A tryptophan on one of the target's helices lay at the heart of the site, touched by loops from both antibody chains. The target was a DUF2605 domain-containing protein from Cyanobacteriota, and the binder was an antibody Fv. Nothing was measured: all structures and outcomes here were computed predictions.

Target sequence: MFSSDLPEPDLLKTVLLPLLEDFQYWFGRSRSLLESEEITFLSQDQQADLLARVCQAQQEVMAAQALFNATDGQVGVETAALMPWHQLVTECWQVGMRLRTEKSRS

Starting Fv: VH: EVQLVQSGAEVKKPGASVKVSCKASGYTLTDGNIHWVRQAPGQGLEWIGYINPYDGSTTYRRKFQGRVTMTADTSTSTVYMELSSLRSEDTAVYYCARDENILKPFDYWGQGTLVTVSS VL: DVQVTQSPSSLSASVGDRVTITCRSSQSVLNRYGRHPLSWYLHKPGKAPQLLIYEAKNRDSGVPDRFSGSGSGTDFTLTISSLQPEDFATYYCQQEVLHIITFGQGTKVEIK

Here is the predicted structure of the unmutated complex.
Amino acid sequence: MFSSDLPEPDLLKTVLLPLLEDFQYWFGRSRSLLESEEITFLSQDQQADLLARVCQAQQEVMAAQALFNATDGQVGVETAALMPWHQLVTECWQVGMRLRTEKSRS
Amino acid sequence: EVQLVQSGAEVKKPGASVKVSCKASGYTLTDGNIHWVRQAPGQGLEWIGYINPYDGSTTYRRKFQGRVTMTADTSTSTVYMELSSLRSEDTAVYYCARDENILKPFDYWGQGTLVTVSS
Amino acid sequence: DVQVTQSPSSLSASVGDRVTITCRSSQSVLNRYGRHPLSWYLHKPGKAPQLLIYEAKNRDSGVPDRFSGSGSGTDFTLTISSLQPEDFATYYCQQEVLHIITFGQGTKVEIK
Repeated sequence: MFSSDLPEPDLLKTVLLPLLEDFQYWFGRSRSLLESEEITFLSQDQQADLLARVCQAQQEVMAAQALFNATDGQVGVETAALMPWHQLVTECWQVGMRLRTEKSRS
Repeated sequence: EVQLVQSGAEVKKPGASVKVSCKASGYTLTDGNIHWVRQAPGQGLEWIGYINPYDGSTTYRRKFQGRVTMTADTSTSTVYMELSSLRSEDTAVYYCARDENILKPFDYWGQGTLVTVSS
Repeated sequence: DVQVTQSPSSLSASVGDRVTITCRSSQSVLNRYGRHPLSWYLHKPGKAPQLLIYEAKNRDSGVPDRFSGSGSGTDFTLTISSLQPEDFATYYCQQEVLHIITFGQGTKVEIK
């Protein structure tokens, strides 16, 4: 998807920018969950690890957004980065669902 | 116990502005987003937008862009919504609502604030 | 903008009736993470809305078993299996697509 010699800013802006904004939205919500709740089915180490991974991914997305904006959409994101971000959001969603289900049941 | 308590009813003239407050208790304000939803007489619920009190970022429905401003004061656990250039069709009950992290939308709502814009 | 249409706009029913309300979105509510951020609310005059169903199918705490949600993609249903006197209210579906919240226009359930 990257080409420093053949930029396609309108295509990258149409596809990539909304995707980066979506990752920031969900990582922000995931971080808030992991900072505010005790996740009873995770050990302290497991929860700390998940939070650390979310914080790192959030920083990576922020850096990608900053570079994309600074180059007016001429620099994209490697597809190898997108899959780990997607998987991490999915993991956090599953944690949140389980937490809410267990709190509504005993 | 989570509570959202809103400021009292307002009566305004067309062209004025109104600022409605929403004070949160029973949780840390920065742990969730605060949304604003209104209901005009005889109408359904209409989403206005939200603020993330953690960083102050906002998202507004396009219809309200340019007329609405949301702010948060974490020292008082309070969110504000200001609507400017009021018209008679802005007469409504305005609600704040908490966006519970990740799964549940709007699990707690304020009691509502009636804003009346008299022509 | 995403459009959300509820059917019917209003209905009359008796205590004990089965009530079905539908919500149709102009685009799929299924997001890229495999979730359906679609919710149902009950709203009575003079009170704040009350969450009934979230993620299309899950009852919120304290919501009676007679309320159920179903559907996927663009078509969703709220069912009240046996209407009770306290269920006469207006019902709203709500969806989130690309971080924009949209409510259906509402379904008023009135006593026959």

That tryptophan was Trp26. Numbering runs sequentially along each chain and follows no antibody scheme. Binder residues are marked VH or VL, and unmarked residues are the target's. Each round mutated the parent, the best design so far, and was compared with it.

## Round 1: VL E96Y

VL Glu96 hydrogen-bonded to Tyr25. Under VL E96Y, predicted affinity moved downward, and the parent stayed. The variant could not be placed reliably on the target, so no contacts were available to explain the drop.

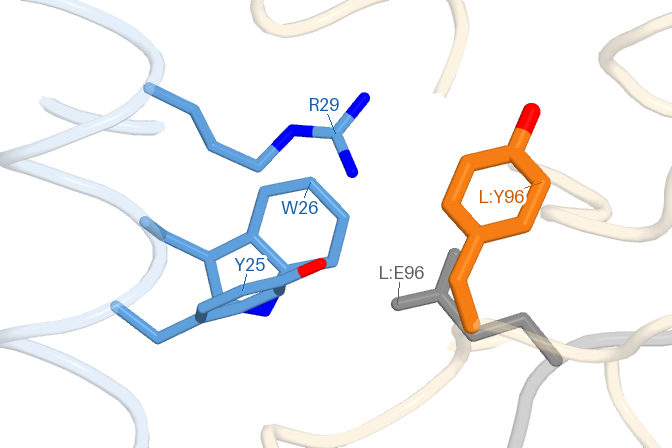
VL E96Y beside Tyr25, Trp26 and Arg29, with the old side chain gray, the new one orange and target residues blue. In every panel, a dashed line is a polar contact in that particular model; the text counts only contacts that most of the models share.

## Round 2: VH G32Y+Y54K + VL R35Y

VH Gly32 had no steady contact, VH Tyr54 grazed Arg31, and VL Arg35 lay against Trp93. In predicted binding, the variant held a large advantage over the parent and replaced it.

VH Tyr32 hydrogen-bonded to Glu37, VH Lys54 formed a salt bridge with Glu35, and VL Tyr35 covered Trp93 and Met97. The unchanged VH Lys104 also engaged Tyr25 and Trp26. Polar partners for the acidic edge and a ring on the hydrophobic patch may both have helped, but no mutation was tested alone.

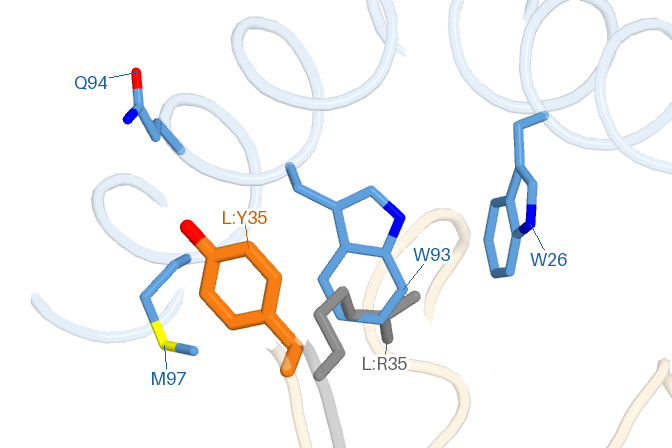
VL R35Y with Trp26, Trp93, Gln94 and Met97.

## Round 3: VL R32L+Y33H

VL Arg32 formed a salt bridge with Asp22 and touched Leu19, Phe23 and His86. VL Tyr33 hydrogen-bonded to Asp22 amid Trp26, His86, Val89 and Trp93. For modelled binding, the pair was strongly detrimental, and it was dropped.

VL Leu32 kept Leu19 and His86 but lacked the charge to pair with Asp22. VL His33 still bonded to Asp22 and gained other contacts, yet missed Trp93. Either loss could have mattered.

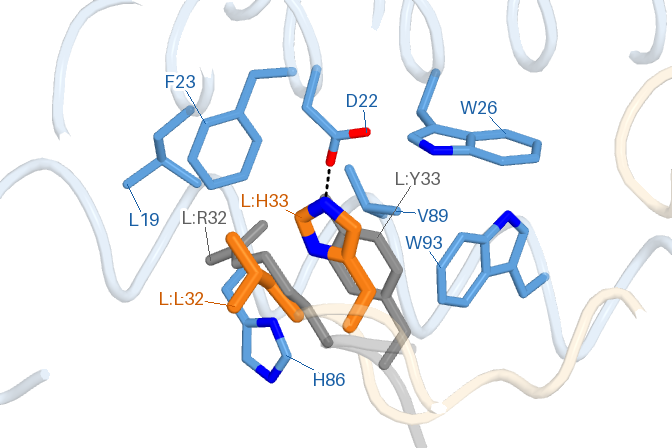
VL R32L+Y33H among Leu19, Asp22, Phe23, Trp26, His86 and Trp93.

## Round 4: VH D107A

VH Asp107 only brushed Arg100. Given VH D107A, binding was expected to be essentially unaltered, and the parent was kept.

VH Ala107 made no lasting contact. Elsewhere, the bonds to Glu35 and Glu37 disappeared while contacts formed with Tyr25, Arg29 and Ser32. The aspartate appeared dispensable.

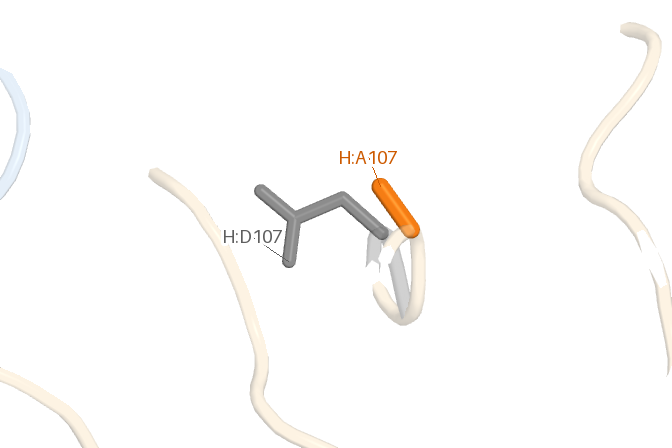
VH D107A, with the old binder laid onto the new pose and no target residue close enough to draw.

## Round 5: VH D31S+K104I

VH Asp31 rested on Ser36, while VH Lys104 hydrogen-bonded to Tyr25 and lay against it and Trp26. The pair was a predicted gain for binding and was carried forward.

VH Ser31 only skimmed Ser32 and Ser36, and VH Ile104 packed against Trp26 and Arg29. A branched hydrocarbon plausibly suited the tryptophan ring and the arginine's aliphatic stem better than a positive charge did, though the serine's share was unknown.

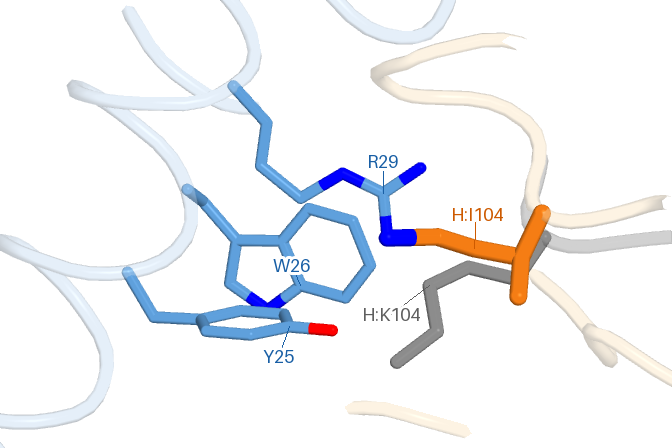
VH K104I with Tyr25, Trp26 and Arg29.

## Round 6: VH Y32T + VL Y33W+S61N

VH Tyr32 hydrogen-bonded to Glu37, VL Tyr33 to Asp22, and VL Ser61 made a backbone hydrogen bond with Ser104. Under these mutations, computed affinity fell sharply, and the parent stayed.

VH Thr32 lost contact. VL Trp33 kept the tyrosine's packing partners without its bond to Asp22, and VL Asn61 simply leaned on Ser104. The lost hydrogen bonds were a likely cost.

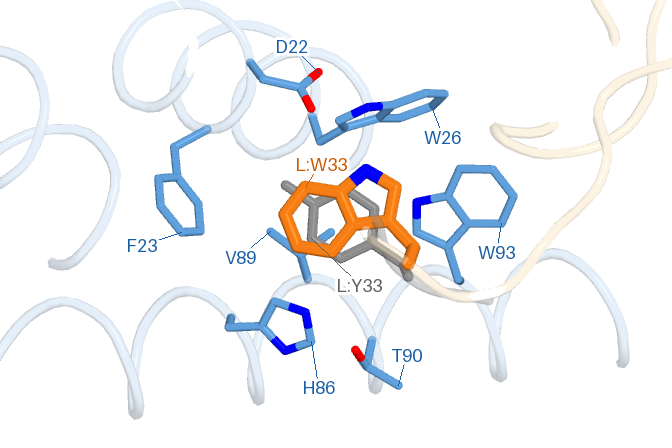
VL Y33W with Asp22, Phe23, Trp26, His86, Val89 and Trp93.

## Round 7: VH D107E + VL Y35F

In this parent, VH Asp107 formed a salt bridge with Arg100, and VL Tyr35 covered Trp93 and Met97. Variant and parent roughly tied in predicted binding, so the parent remained.

VH Glu107 preserved the bridge, and VL Phe35 stayed on Trp93 while trading Met97 for Thr90. The tyrosine's hydroxyl therefore seemed unnecessary.

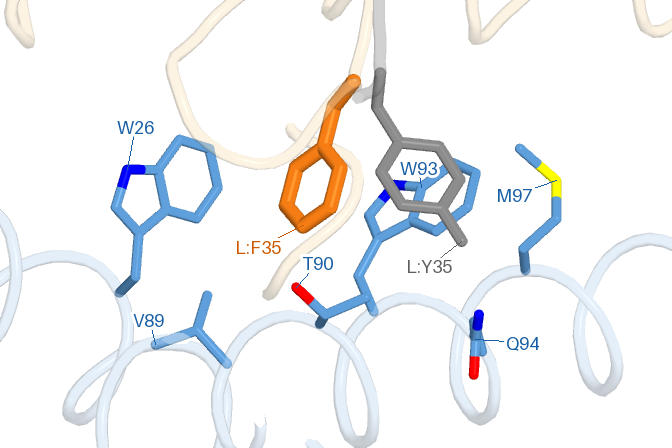
VL Y35F with Thr90, Trp93, Gln94 and Met97.

## Round 8: VL R32Y+E96D

VL Arg32 paired with Asp22, and VL Glu96 hydrogen-bonded to Tyr25 and touched Trp26. For predicted binding, the mutations were highly detrimental, and neither was kept.

VL Tyr32 lay against Leu19 and Asp22 without a salt bridge, and the shorter VL Asp96 hardly reached Tyr25. Lost charge, lost reach or both probably accounted for the fall.

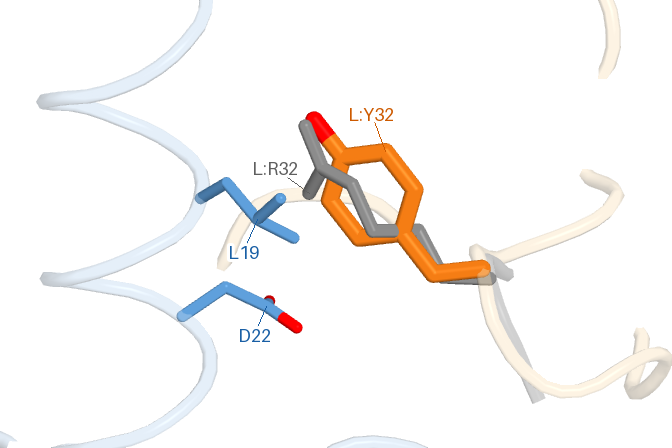
VL R32Y with Leu19 and Asp22.

## Round 9: VH S57E + VL R32P+H99R

VH Ser57 had no stable contact. VL Arg32 paired with Asp22, and VL His99 hydrogen-bonded to the same aspartate while resting on Tyr25. Given these mutations, expected binding was greatly diminished, and the parent stood.

VH Glu57 stayed unengaged, and VL Pro32 retained only a backbone hydrogen bond with His86. VL Arg99 formed its own salt bridge with Asp22, which apparently could not substitute for the original arrangement.

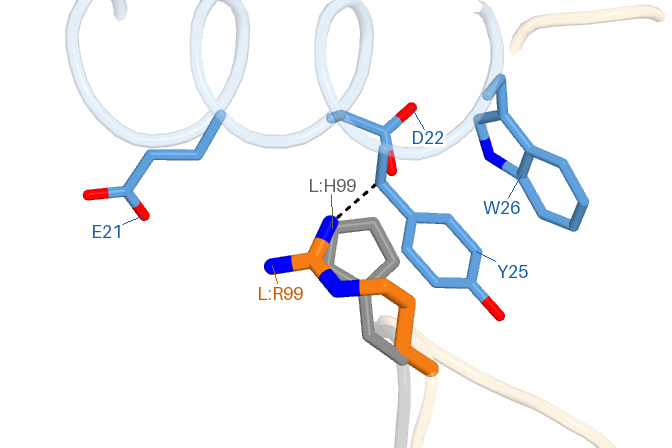
VL H99R with Glu21, Asp22, Tyr25 and Trp26.

## Round 10: VL E55Y+H99F

VL Glu55 touched Met97, and VL His99 bonded to Asp22 beside Tyr25. The pair was a large predicted loss for binding and was discarded.

VL Tyr55 reached both Trp93 and Met97, while neighbouring VL Tyr54 lost contacts with Met97 and Thr101. VL Phe99 packed where the histidine had but could not hydrogen-bond to Asp22. Either site could have been responsible.

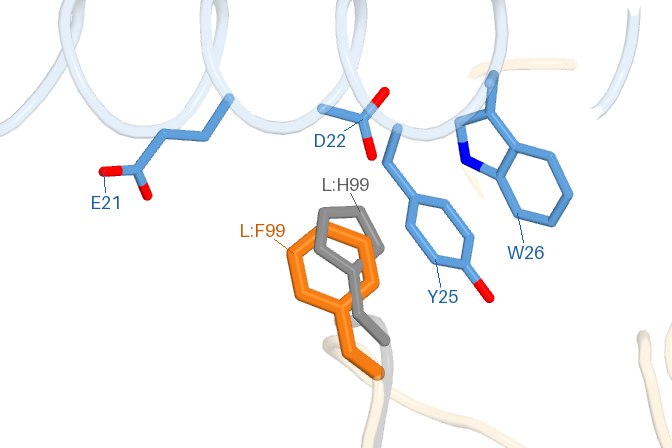
VL H99F with Glu21, Asp22, Tyr25 and Trp26.

## Round 11: VH Y32H+K54R

VH Tyr32 touched Ser36 and bonded to Glu37, and VH Lys54 paired with Glu35 near the like-charged Arg31. Under the two mutations, modelled affinity scarcely moved, and the parent was retained.

VH His32 merely grazed Ser36. VH Arg54 kept the salt bridge and added a hydrogen bond to Ser32. The changes may have cancelled, or this edge may have mattered little.

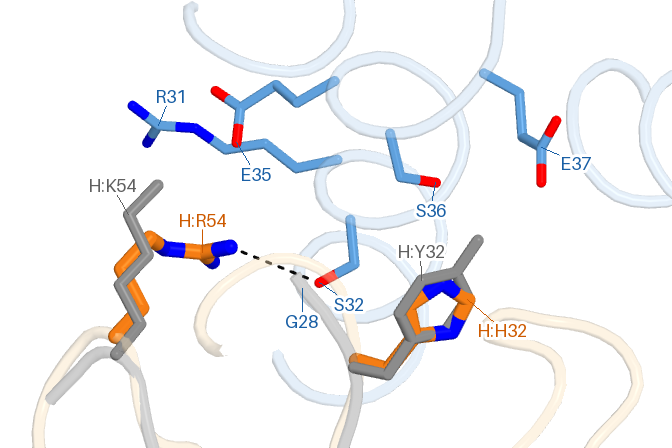
VH Y32H+K54R with Arg31, Ser32, Glu35, Ser36 and Glu37.

## Round 12: VH E100T+I102W

VH Glu100 paired with Arg100 but sat close to the like-charged Glu37. VH Ile102 nestled among Trp26, Ser30, Cys92 and Trp93. Against the parent, predicted binding was about a tie, and the variant was set aside.

VH Thr100 gave up both the attraction and the possible repulsion. VH Trp102 kept the isoleucine's partners and added Arg29 and Gly96, suggesting room for a larger hydrophobic group.

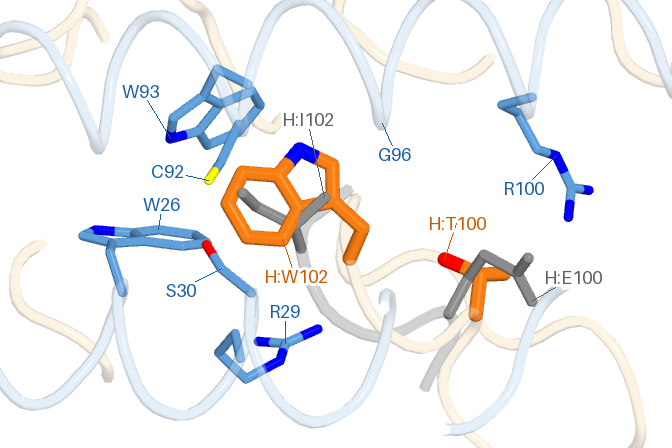
VH E100T+I102W with Trp26, Arg29, Cys92, Trp93 and Arg100.

## Round 13: VH I102D + VL D60W+H99L

VH Ile102 packed against Trp26 and Trp93, VL Asp60 paired with Arg100, and VL His99 bonded to Asp22. For computed binding, the combination was severely detrimental, and the parent stayed.

No dependable pose emerged, leaving only general chemistry as a guide. Placing a carboxylate among tryptophans is usually costly, and the other mutations removed partners for charged residues.

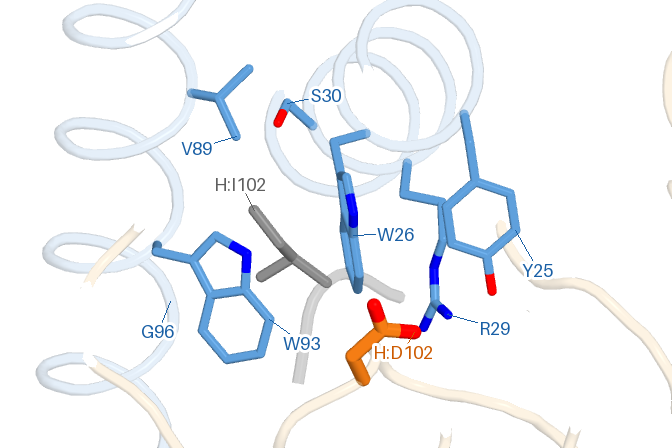
VH I102D laid onto the earlier design's pose, with Trp26, Arg29, Ser30 and Trp93.

## Round 14: VH P105I

VH Pro105 made no steady contact with the target. Given VH P105I, binding was expected to improve, and the variant became the parent.

VH Ile105 packed against Arg100, while VL Glu96 slipped off Trp26. This lone mutation could be credited with the gain, which probably came from the added packing, although removing proline may also have relaxed the loop.

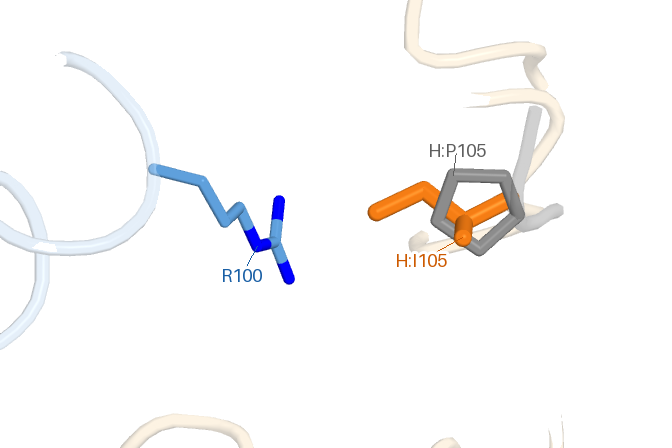
VH P105I with Arg100.

## Round 15: VL Y35Q+E96I+H99M

VL Tyr35 covered Trp93 and Met97, VL Glu96 leaned on Tyr25, and VL His99 bonded to Asp22. The set was a heavy loss for predicted binding and was not adopted.

VL Gln35 kept only Trp93, VL Ile96 still touched Tyr25, and VL Met99 lay against Glu21 and Tyr25. Releasing Asp22 and removing the ring beside Trp93 were both plausible costs.

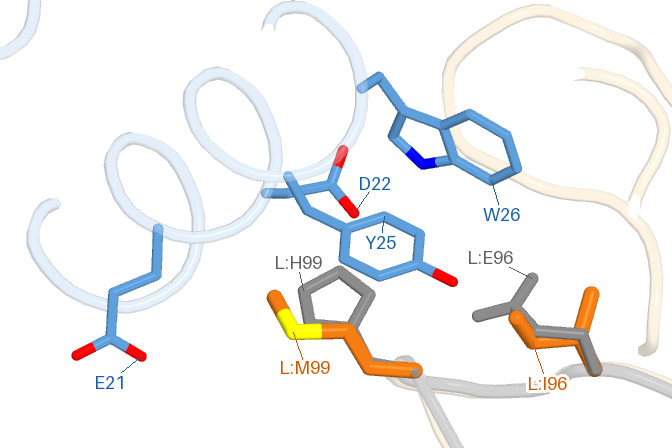
VL E96I+H99M with Glu21, Asp22, Tyr25 and Trp26.

## Round 16: VH Y32F+E100P + VL E96Y

VH Tyr32 bonded to Glu37, VH Glu100 formed salt bridges with Arg100 and Lys103, and VL Glu96 touched Tyr25. Under these mutations, predicted affinity dropped steeply, and the parent remained.

VH Phe32 and VH Pro100 made only glancing contact, and VH Asn101 lost Ser32 and Ser36. VL Tyr96 packed against Tyr25 and Trp26. Lost polar bonds probably contributed, as may VL E96Y, which had been unfavorable alone.

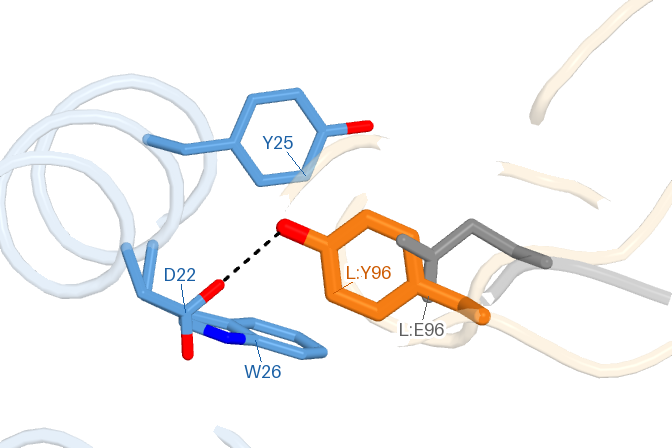
VL E96Y with Asp22, Tyr25 and Trp26.

## Round 17: VH I105V + VL Y33K

VH Ile105 lay on Arg100, and VL Tyr33 bonded to Asp22 from a largely aromatic pocket. In modelled binding, the advantage went to the parent by a wide margin.

Neither VH Val105 nor VL Lys33 held a steady contact, and VL Arg32 lost Leu19 and His86. Vacating the pocket probably unsettled that loop, though the valine's effect could not be separated.

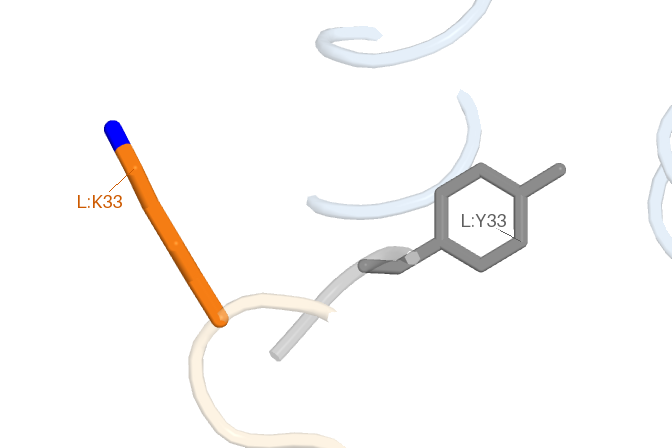
VL Y33K, with the old binder laid onto the new pose and no target residue near enough to draw.

## Round 18: VH S31G+N101F + VL Y35E

VH Ser31 touched Ser36, VH Asn101 hydrogen-bonded to it beside Ser32 and Leu33, and VL Tyr35 covered Trp93 and Met97. For predicted binding, the set was detrimental, and the parent was kept.

VH Gly31 made a backbone hydrogen bond with Ser36. VH Phe101 kept a backbone bond with Arg29 and touched Leu33 and Glu37, but lost Ser36. VL Glu35 retained only Trp93. New contacts from VL Pro37 and VL Glu55 to Trp93 apparently did not compensate.

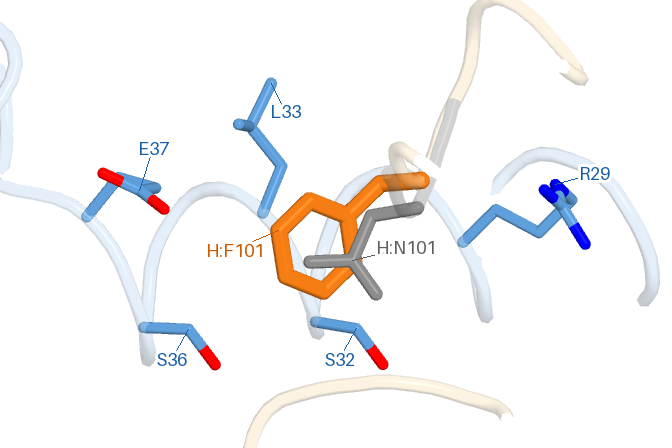
VH N101F with Arg29, Ser32, Leu33, Ser36 and Glu37.

## The resulting design

The best design was the round 14 variant, carrying VH D31S+G32Y+Y54K+K104I+P105I + VL R35Y. Its predicted binding was far better than that of the starting Fv.

Final Fv: VH: EVQLVQSGAEVKKPGASVKVSCKASGYTLTSYNIHWVRQAPGQGLEWIGYINPKDGSTTYRRKFQGRVTMTADTSTSTVYMELSSLRSEDTAVYYCARDENILIIFDYWGQGTLVTVSS VL: DVQVTQSPSSLSASVGDRVTITCRSSQSVLNRYGYHPLSWYLHKPGKAPQLLIYEAKNRDSGVPDRFSGSGSGTDFTLTISSLQPEDFATYYCQQEVLHIITFGQGTKVEIK

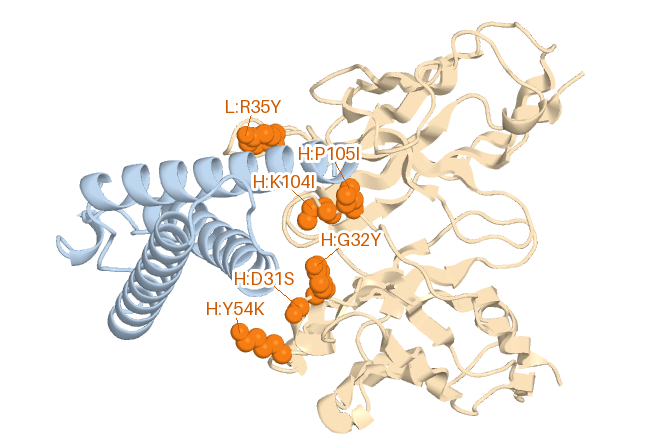
The final complex, with the target pale blue, the binder pale orange and side chains that differ from the start as orange spheres.

The predictions favored a specific polar arrangement around Asp22: a positive charge from VL Arg32 and hydrogen-bonding rings from VL Tyr33 and VL His99. Every variant that altered one of these fared far worse, although each carried other mutations too. Beside Tyr25, every variant lacking VL Glu96 also lost ground.

Across Trp26, Trp93, Met97 and Arg100, the predictions favored hydrophobic side chains at VH 102 to 105 and an aromatic ring at VL 35. Polar residues completed the rim, with VH Asp99 facing Arg29, VH Asn101 facing Ser36, and lysine or arginine at VH 54 facing Glu35. VH 107 was tolerant. The changes to avoid, judging mostly from combined mutations, were putting charges on the tryptophan-rich surface at VH 102, VL 33 or VL 35, and trading the polar bonds to Asp22 for packing alone.